Mutations in a minibinder against a bacterial nuclease-domain protein

The binder covers a surface of strands bordered by helices and loops, where hydrophobic and aromatic side chains lie among several arginines. This surface belongs to a bacterial Phage-Barnase-EndoU-ColicinE5/D-RelE like nuclease 2 domain-containing protein. All structures and binding effects described here are computed, not measured.

Target sequence: MDTVISVDGVPIRLTEERWFHIVENLDDMAGHYDDVLETVADPDLVLPGYRGSLIAVRNYGRKRYLFAIYRQVSCDDGFVITAYFDSKINRKRAIWKKT

Starting minibinder, 94 residues: SAFKNLANALKATVAKLPDGEYKAEDLSDKDKEELKKLIKEFFKSEGIEIKAEIEDMLIAYFDRKLINAGYPPHLVNKMMQVFEIVLKEIIKNQ

Predicted complex (target, then binder):
Amino acid sequence: MDTVISVDGVPIRLTEERWFHIVENLDDMAGHYDDVLETVADPDLVLPGYRGSLIAVRNYGRKRYLFAIYRQVSCDDGFVITAYFDSKINRKRAIWKKT
Amino acid sequence: SAFKNLANALKATVAKLPDGEYKAEDLSDKDKEELKKLIKEFFKSEGIEIKAEIEDMLIAYFDRKLINAGYPPHLVNKMMQVFEIVLKEIIKNQ
Repeated sequence: MDTVISVDGVPIRLTEERWFHIVENLDDMAGHYDDVLETVADPDLVLPGYRGSLIAVRNYGRKRYLFAIYRQVSCDDGFVITAYFDSKINRKRAIWKKT
Repeated sequence: SAFKNLANALKATVAKLPDGEYKAEDLSDKDKEELKKLIKEFFKSEGIEIKAEIEDMLIAYFDRKLINAGYPPHLVNKMMQVFEIVLKEIIKNQ
């Protein structure tokens, strides 16, 4: 299990169980463990999600945006829900952007 | 596409519902059965198995698909409430 600090200063956990489910169910995620951590810690932007989830997005080039969806349970704890690559992004909903 | 069929059915379902937080009782049995079929077809088309262990992943995945498709935030919230209700029933009945 590894932990990174979100843009809000909250520690976000990526558990081995969660990583197994991501790789098992989502094509092209194997080998990108460190990229998921990097995306949460240093995104290009963050979008709001359903029921207070947060969506960190980082451009990895070649029409590949990595989306890391996470939840902040408190100011001291959070966790990654899922992650995947997609070529499409709706930037208009961003609640945080890297300057 | 399986995404558009599901999104259109969710939109039609929420159009019949009042504002506020939805519960399973707010959906007709007919609407629930149609939506179960469409949710299963959607995840099949995405190559993703519906399992209890990944319920929160499935919810986050579809929420992002709706956001990326450009649906307005208030509509996404309503559609996701119905999606979540029906997904939980699929999982419960496995």

The binder engages mainly through helices 3 and 4. Each round mutates the running best, initially the starting design, and mutations are carried forward only when predicted binding improves.

Round 1 tests M57T+I67D in helix 3. Met57 rests against target Arg18, His21, Ile22, Ile81 and Thr82, while Ile67 touches target Arg93 and makes a backbone hydrogen bond to Asn90. In the prediction, the variant looks like neither a better nor a worse binder than the running best, and it is not kept. Thr57 hydrogen-bonds to target Arg18 and the Ile81 backbone, and Asp67 forms a salt bridge with Arg93. These polar contacts may offset the lost packing.

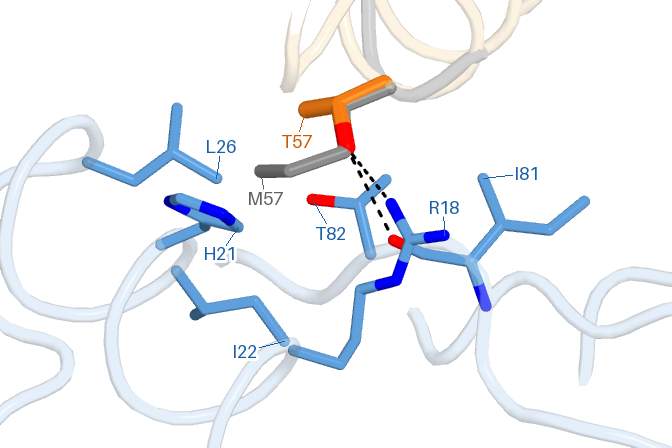
M57T near target Arg18, His21, Ile22, Ile81 and Thr82, with the old side chain gray, the new one orange and target residues blue. The close-ups each come from a single predicted structure, whose polar contacts are dashed; the description keeps to bonds found in a majority of the models.

Round 2 tests E84F in helix 4, where Glu84 packs against and hydrogen-bonds to target Tyr50 and forms a salt bridge with Arg51. The computed classification is affinity-reducing. Phe84 contacts only Arg51, which also loses its salt bridge to binder Glu21, and binder Gln81 leaves Tyr50. A ring apparently cannot replace the carboxylate's polar interactions.

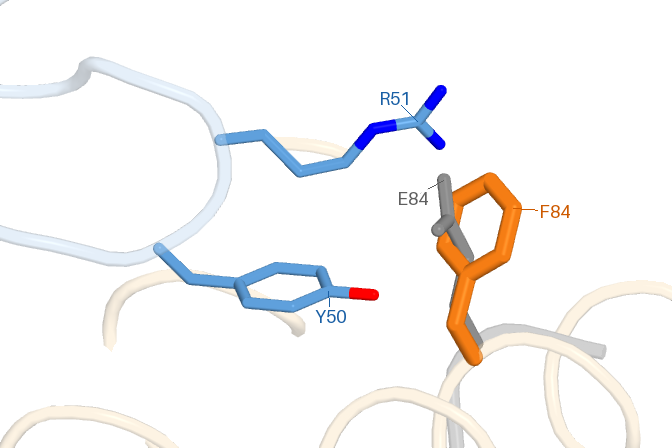
E84F beside target Tyr50 and Arg51.

Round 3 introduces D56W in helix 3. Asp56 pairs with the charge of target Arg18 and lies against Ile81. What the mutation does, in the model, is reduce binding. Trp56 only grazes target Arg51, Arg71 and Ile81, and binder Met57 loses Arg18 and Ile81. The salt bridge seems to be exchanged for bulk that finds little to rest on.

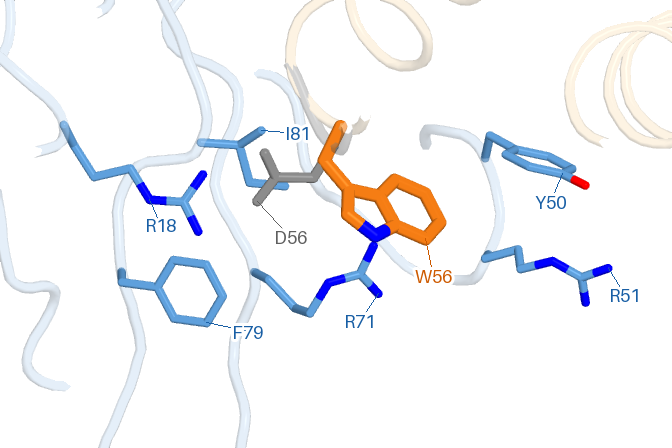
D56W with target Arg18, Arg51, Arg71 and Ile81.

Round 4 combines I54Q+A60R. Binder loop residue Ile54 touches target His21, and Ala60 in helix 3 touches target Ile69. With the binder so altered, its predicted grip is greatly loosened. No reliable bound arrangement emerges. Arginine may be too large for the space at position 60, but this pair does not separate the two mutations.

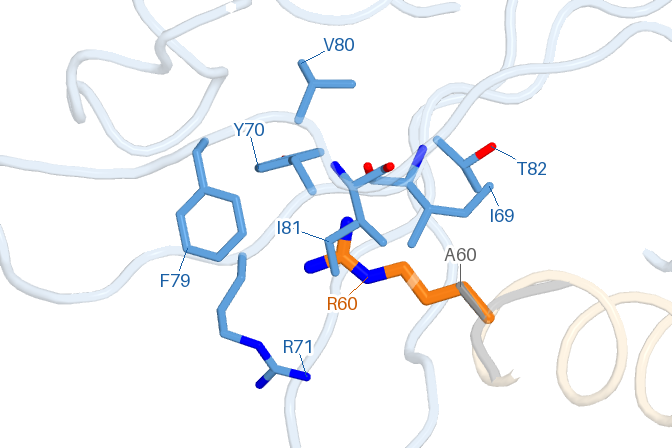
A60R laid onto the earlier design's pose, near target Ile69, Arg71 and Ile81.

Round 5 tests D56N+E84F, replacing the acids that pair with target Arg18 and Arg51, respectively. The combination is computed to be strongly unfavorable, and the binder cannot be placed with confidence. Since E84F alone costs less, the charge of Asp56 probably contributes too.

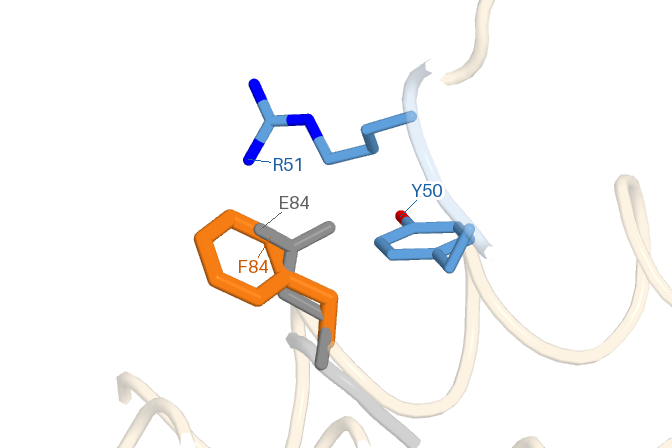
E84F with target Tyr50 and Arg51.

Round 6 tests M80G in helix 4, where Met80 leans on target Tyr50. Introduced into this binder, the mutation is a large predicted setback. The modelled complex is too uncertain to assign contacts. Glycine removes the side chain that meets the tyrosine and may also destabilize the helix.

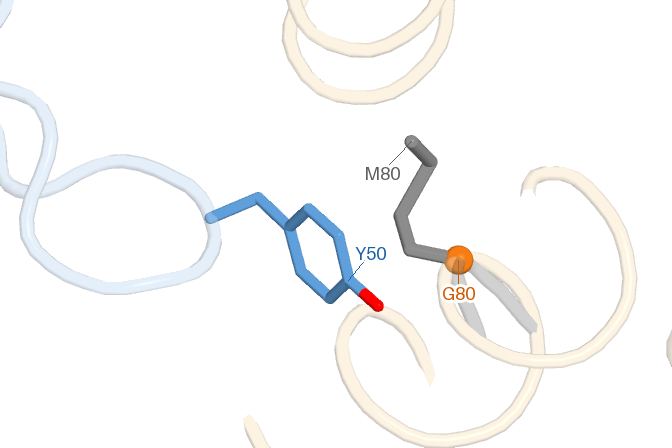
M80G laid onto the earlier design's pose, beside target Tyr50.

Round 7 introduces I59W at a helix 3 position that also packs against target Tyr50. The modelled variant looks like a far worse binder than the running best. It has no dependable binding geometry, so crowding of the tyrosine by the large indole is only a plausible explanation.

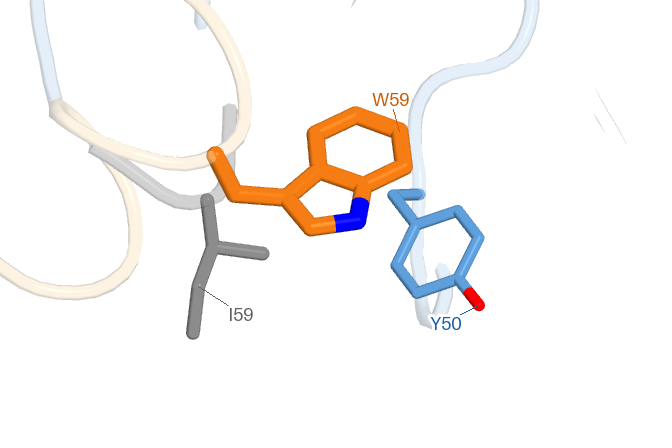
I59W beside target Tyr50.

Round 8 returns to Met80, the neighbor of target Tyr50, with M80W. The mutant is classed as affinity-reducing in the prediction. Trp80 touches target Tyr50 and Arg51, and binder Asp56 and Ala60 gain contacts with Tyr50. However, binder Glu21, Ile48 and Gln81 lose target Arg51, Leu26 and Tyr50, respectively. Such scattered losses suggest that the larger ring shifts how the binder sits.

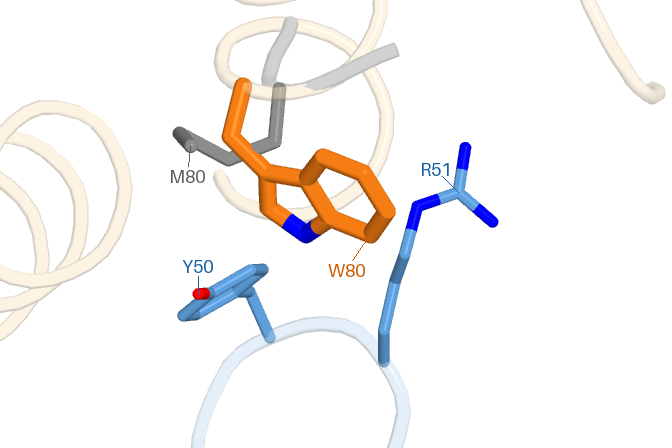
M80W with target Tyr50 and Arg51.

Round 9 tests E49T+E84N. Binder loop residue Glu49 only brushes target Asn25, whereas Glu84 engages target Tyr50 and Arg51. What the pair is expected to do is reduce binding sharply. Thr49 gains a backbone hydrogen bond to Asn25, but Asn84 hardly reaches its partners, and binder Glu21, Ile67 and Gln81 lose contacts. The shorter, uncharged residue at position 84 is a likely cause, though it is not tested alone.

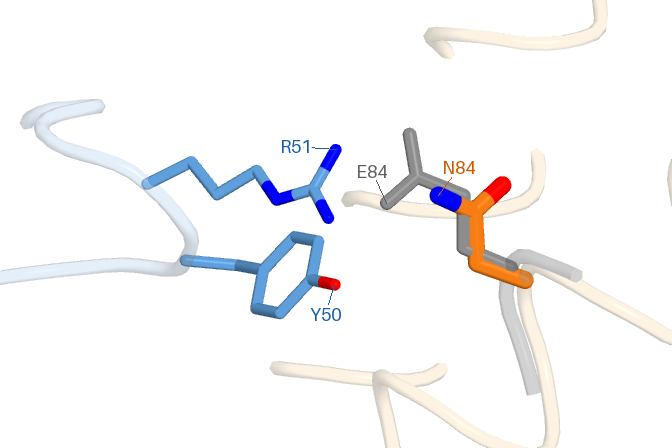
E84N beside target Tyr50 and Arg51.

Round 10 combines E21R+M57E. Glu21, in a binder loop, pairs with target Arg51, and Met57 occupies the patch around target Ile22 and Ile81. The altered binder's grip is predicted to loosen. Arg21 makes no lasting contact. Glu57 gains a salt bridge to target Arg18 and a hydrogen bond to His21 but leaves both isoleucines, while binder Lys51 loses target Glu24. Charge repulsion at position 21 and lost hydrophobic packing at 57 could each contribute.

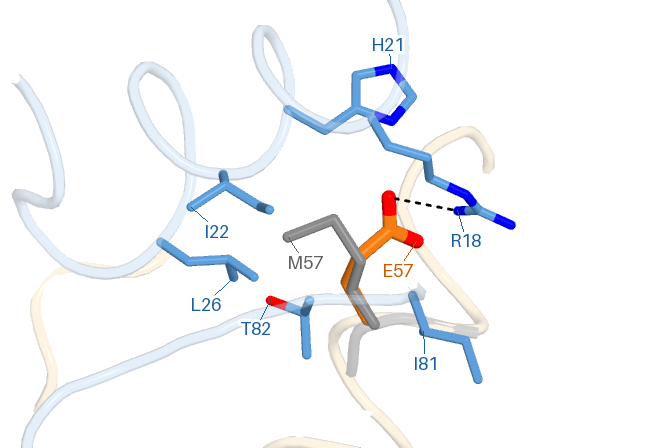
M57E among target Arg18, His21, Ile22, Leu26, Ile81 and Thr82.

Round 11 tests R64K+E84M. Arg64 in helix 3 lies across target Ile55, Phe67, Tyr84 and Asp86, with a hydrogen bond to Tyr84 and a salt bridge to Asp86. Binder Glu84 meets target Tyr50 and Arg51. Against this target, the pair is predicted to be highly unfavorable. Lys64 keeps the salt bridge but loses Ile55 and the hydrogen bond, Met84 offers only packing, and binder Glu21 parts from Arg51. The result fits a preference for glutamate at position 84, although either mutation could be responsible.

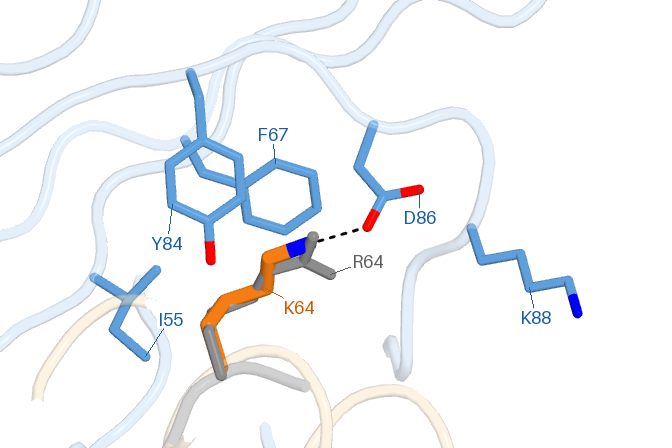
R64K with target Ile55, Phe67, Tyr84 and Asp86.

Round 12 applies M80Y to the methionine against target Tyr50. In this binder, the mutation is a computed setback for binding. Tyr80 contacts target Tyr50 and Arg51, and binder Asp56 and Ala60 reach Tyr50, but binder Gln81 and Glu84 lose their hold on it. As with tryptophan, an aromatic ring seems to disturb the surrounding contacts.

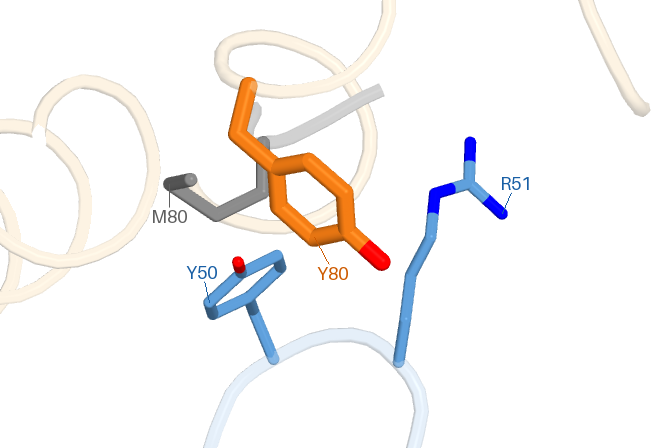
M80Y beside target Tyr50 and Arg51.

Round 13 tests P73A in helix 4, where Pro73 rests against target Arg93. By prediction, the variant looks like a better binder than the running best, and P73A is carried forward. Ala73 only skims Arg93, so the contacts do not explain the gain. Relief of proline's backbone constraint is one possibility.

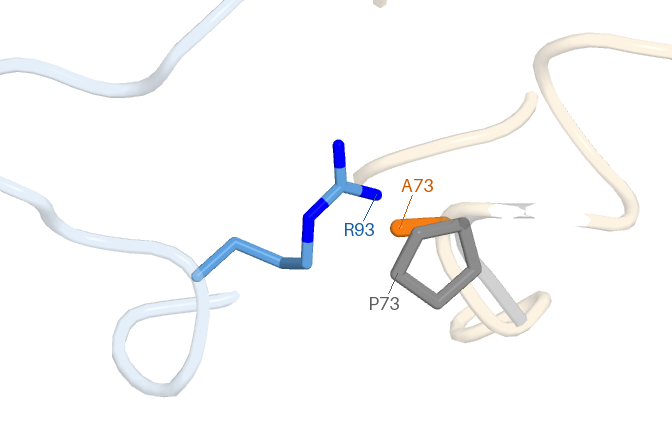
P73A beside target Arg93.

Round 14 adds A60R alone to the P73A design, replacing the methyl group that meets target Ile69. The predicted classification is strongly affinity-reducing. No trustworthy complex is obtained. This mutation thus suffices for a loss like that of round 4, probably because a long, charged side chain cannot fit where helix 3 approaches the target's strands.

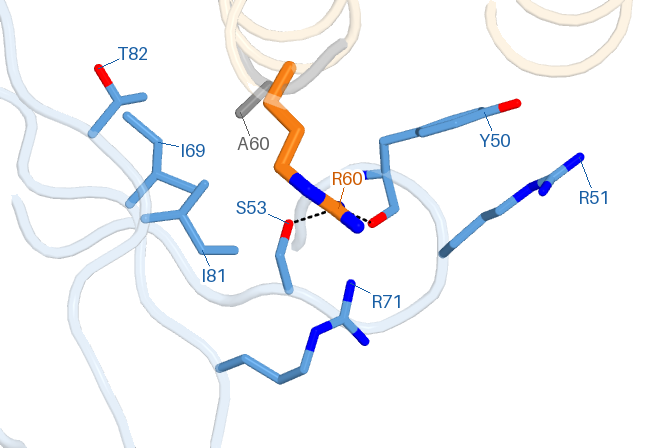
A60R with target Tyr50, Ser53, Ile69, Arg71 and Ile81.

Round 15 tests K4N+V76T. Lys4 in helix 1 has no persistent target contact, and Val76 in helix 4 just reaches target Arg93. What the pair does, as modelled, is boost binding, and both mutations join P73A in the running best. Thr76 hydrogen-bonds to Arg93, and binder Tyr71 gains a backbone hydrogen bond to the same residue, while Asn4 makes no stable contact. Threonine adds a hydroxyl at about the size of valine, a plausible source of the gain, though neither mutation is isolated.

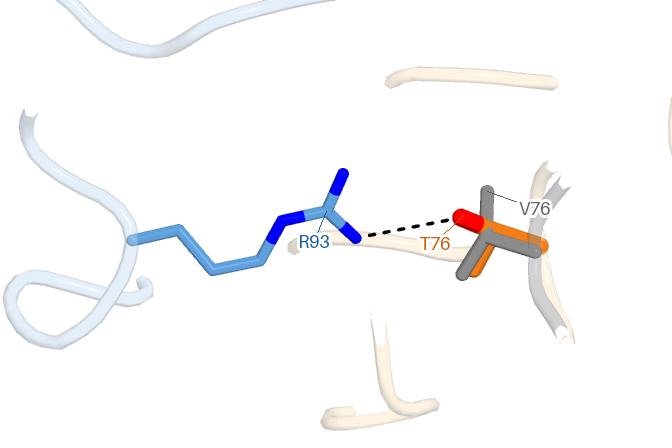
V76T beside target Arg93.

Round 16 introduces M57W at the methionine lying among target Arg18, His21, Ile22, Ile81 and Thr82. This alteration greatly loosens the binder's computed grip. Trp57 hydrogen-bonds to target Thr82 and reaches Asn25 and Leu26, but abandons the rest of the patch. Binder Asp56, Tyr61 and Asn68 also lose packing, which suggests that the rigid ring unseats helix 3.

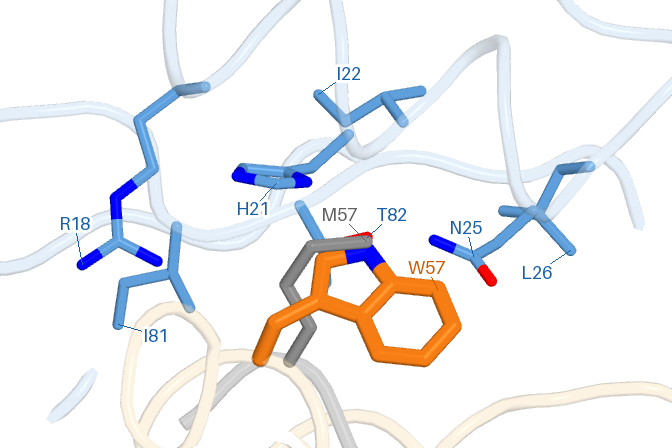
M57W among target His21, Ile22, Asn25, Leu26 and Thr82.

Round 17 tests D29E in helix 2, where Asp29 has no regular contact with the target. The prediction is essentially no effect, and the running best stands. Glu29 likewise finds no partner, consistent with a conservative change outside the interface.

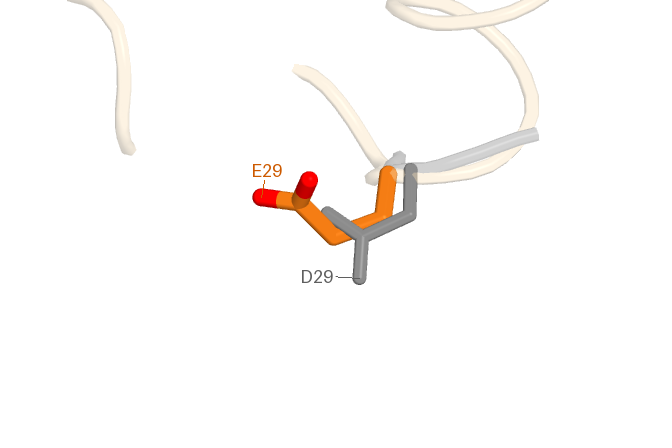
D29E, with no target residue close enough to be drawn.

Round 18 tests R64T. In the running best, Arg64 touches target Phe67, hydrogen-bonds to Tyr84 and forms a salt bridge with Asp86. Introduced here, the mutation is a large improvement in predicted binding and is kept. Thr64 gives up both polar interactions and packs against target Ile55, Phe67 and Tyr84. Binder Lys65 now reaches Tyr84, and binder Ile48 and Glu49 engage target Asn25. A compact, branched side chain may suit this hydrophobic patch better than a long, charged arginine or lysine.

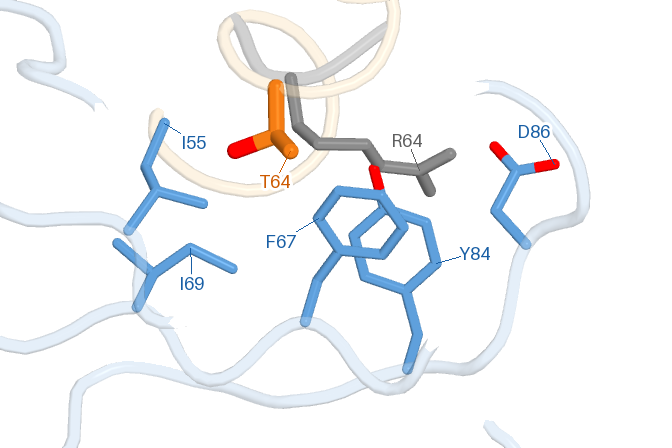
R64T with target Ile55, Phe67, Ile69, Tyr84 and Asp86.

Round 19 introduces I48T in a binder loop, where Ile48 contacts target Asn25 and Leu26. The computed variant looks about equal to the running best and is not adopted. Thr48 hydrogen-bonds to the Asn25 backbone but leaves Leu26, while binder Glu49 loses its bond to Asn25 and binder Lys65 leaves target Tyr84. The gains and losses appear to cancel.

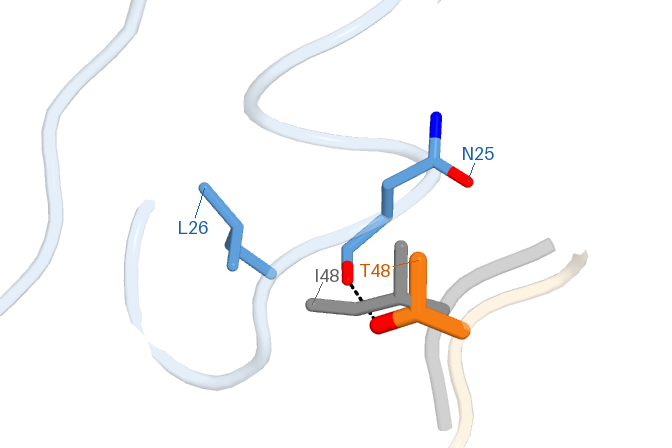
I48T beside target Asn25 and Leu26.

The best design overall is that of round 18, K4N+R64T+P73A+V76T. It is predicted to bind far better than the start, and its interface is modelled with confidence.

Final sequence: SAFNNLANALKATVAKLPDGEYKAEDLSDKDKEELKKLIKEFFKSEGIEIKAEIEDMLIAYFDTKLINAGYPAHLTNKMMQVFEIVLKEIIKNQ

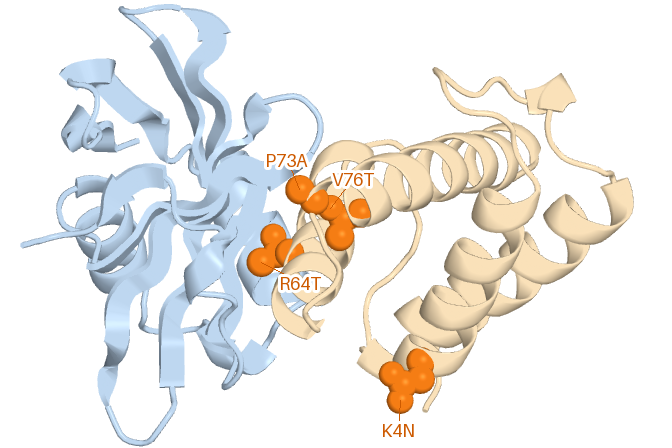
The final complex, with the target pale blue, the binder pale orange and side chains that differ from the start as orange spheres.

The predictions favor a binder whose helix 3 presents compact side chains to the target's strands: alanine at position 60 against Ile69, and threonine at 64 against Ile55, Phe67 and Tyr84. Target Asp86 need not be paired from position 64, and binder Lys65 supplies that salt bridge in the final design. On the same helix, Asp56 complements target Arg18, flexible Met57 fits against target His21, Ile22 and Thr82, and Asn68 hydrogen-bonds to the target backbone at Lys88 and Asn90. Threonine at 57 is tolerated, at least alongside I67D.

Around target Tyr50 and Arg51, the predictions favor the medium-sized hydrophobic residues Ile59 and Met80 together with the acids Glu84 and, less certainly, Glu21. Near target Arg93, they favor alanine at binder position 73 and probably a small hydrogen-bonding side chain at 76. They disfavor tryptophan at 56, 57, 59 or 80, tyrosine or glycine at 80, arginine at 60, and loss of the glutamate at 84. On this surface, added bulk often makes new local contacts while lowering predicted binding overall.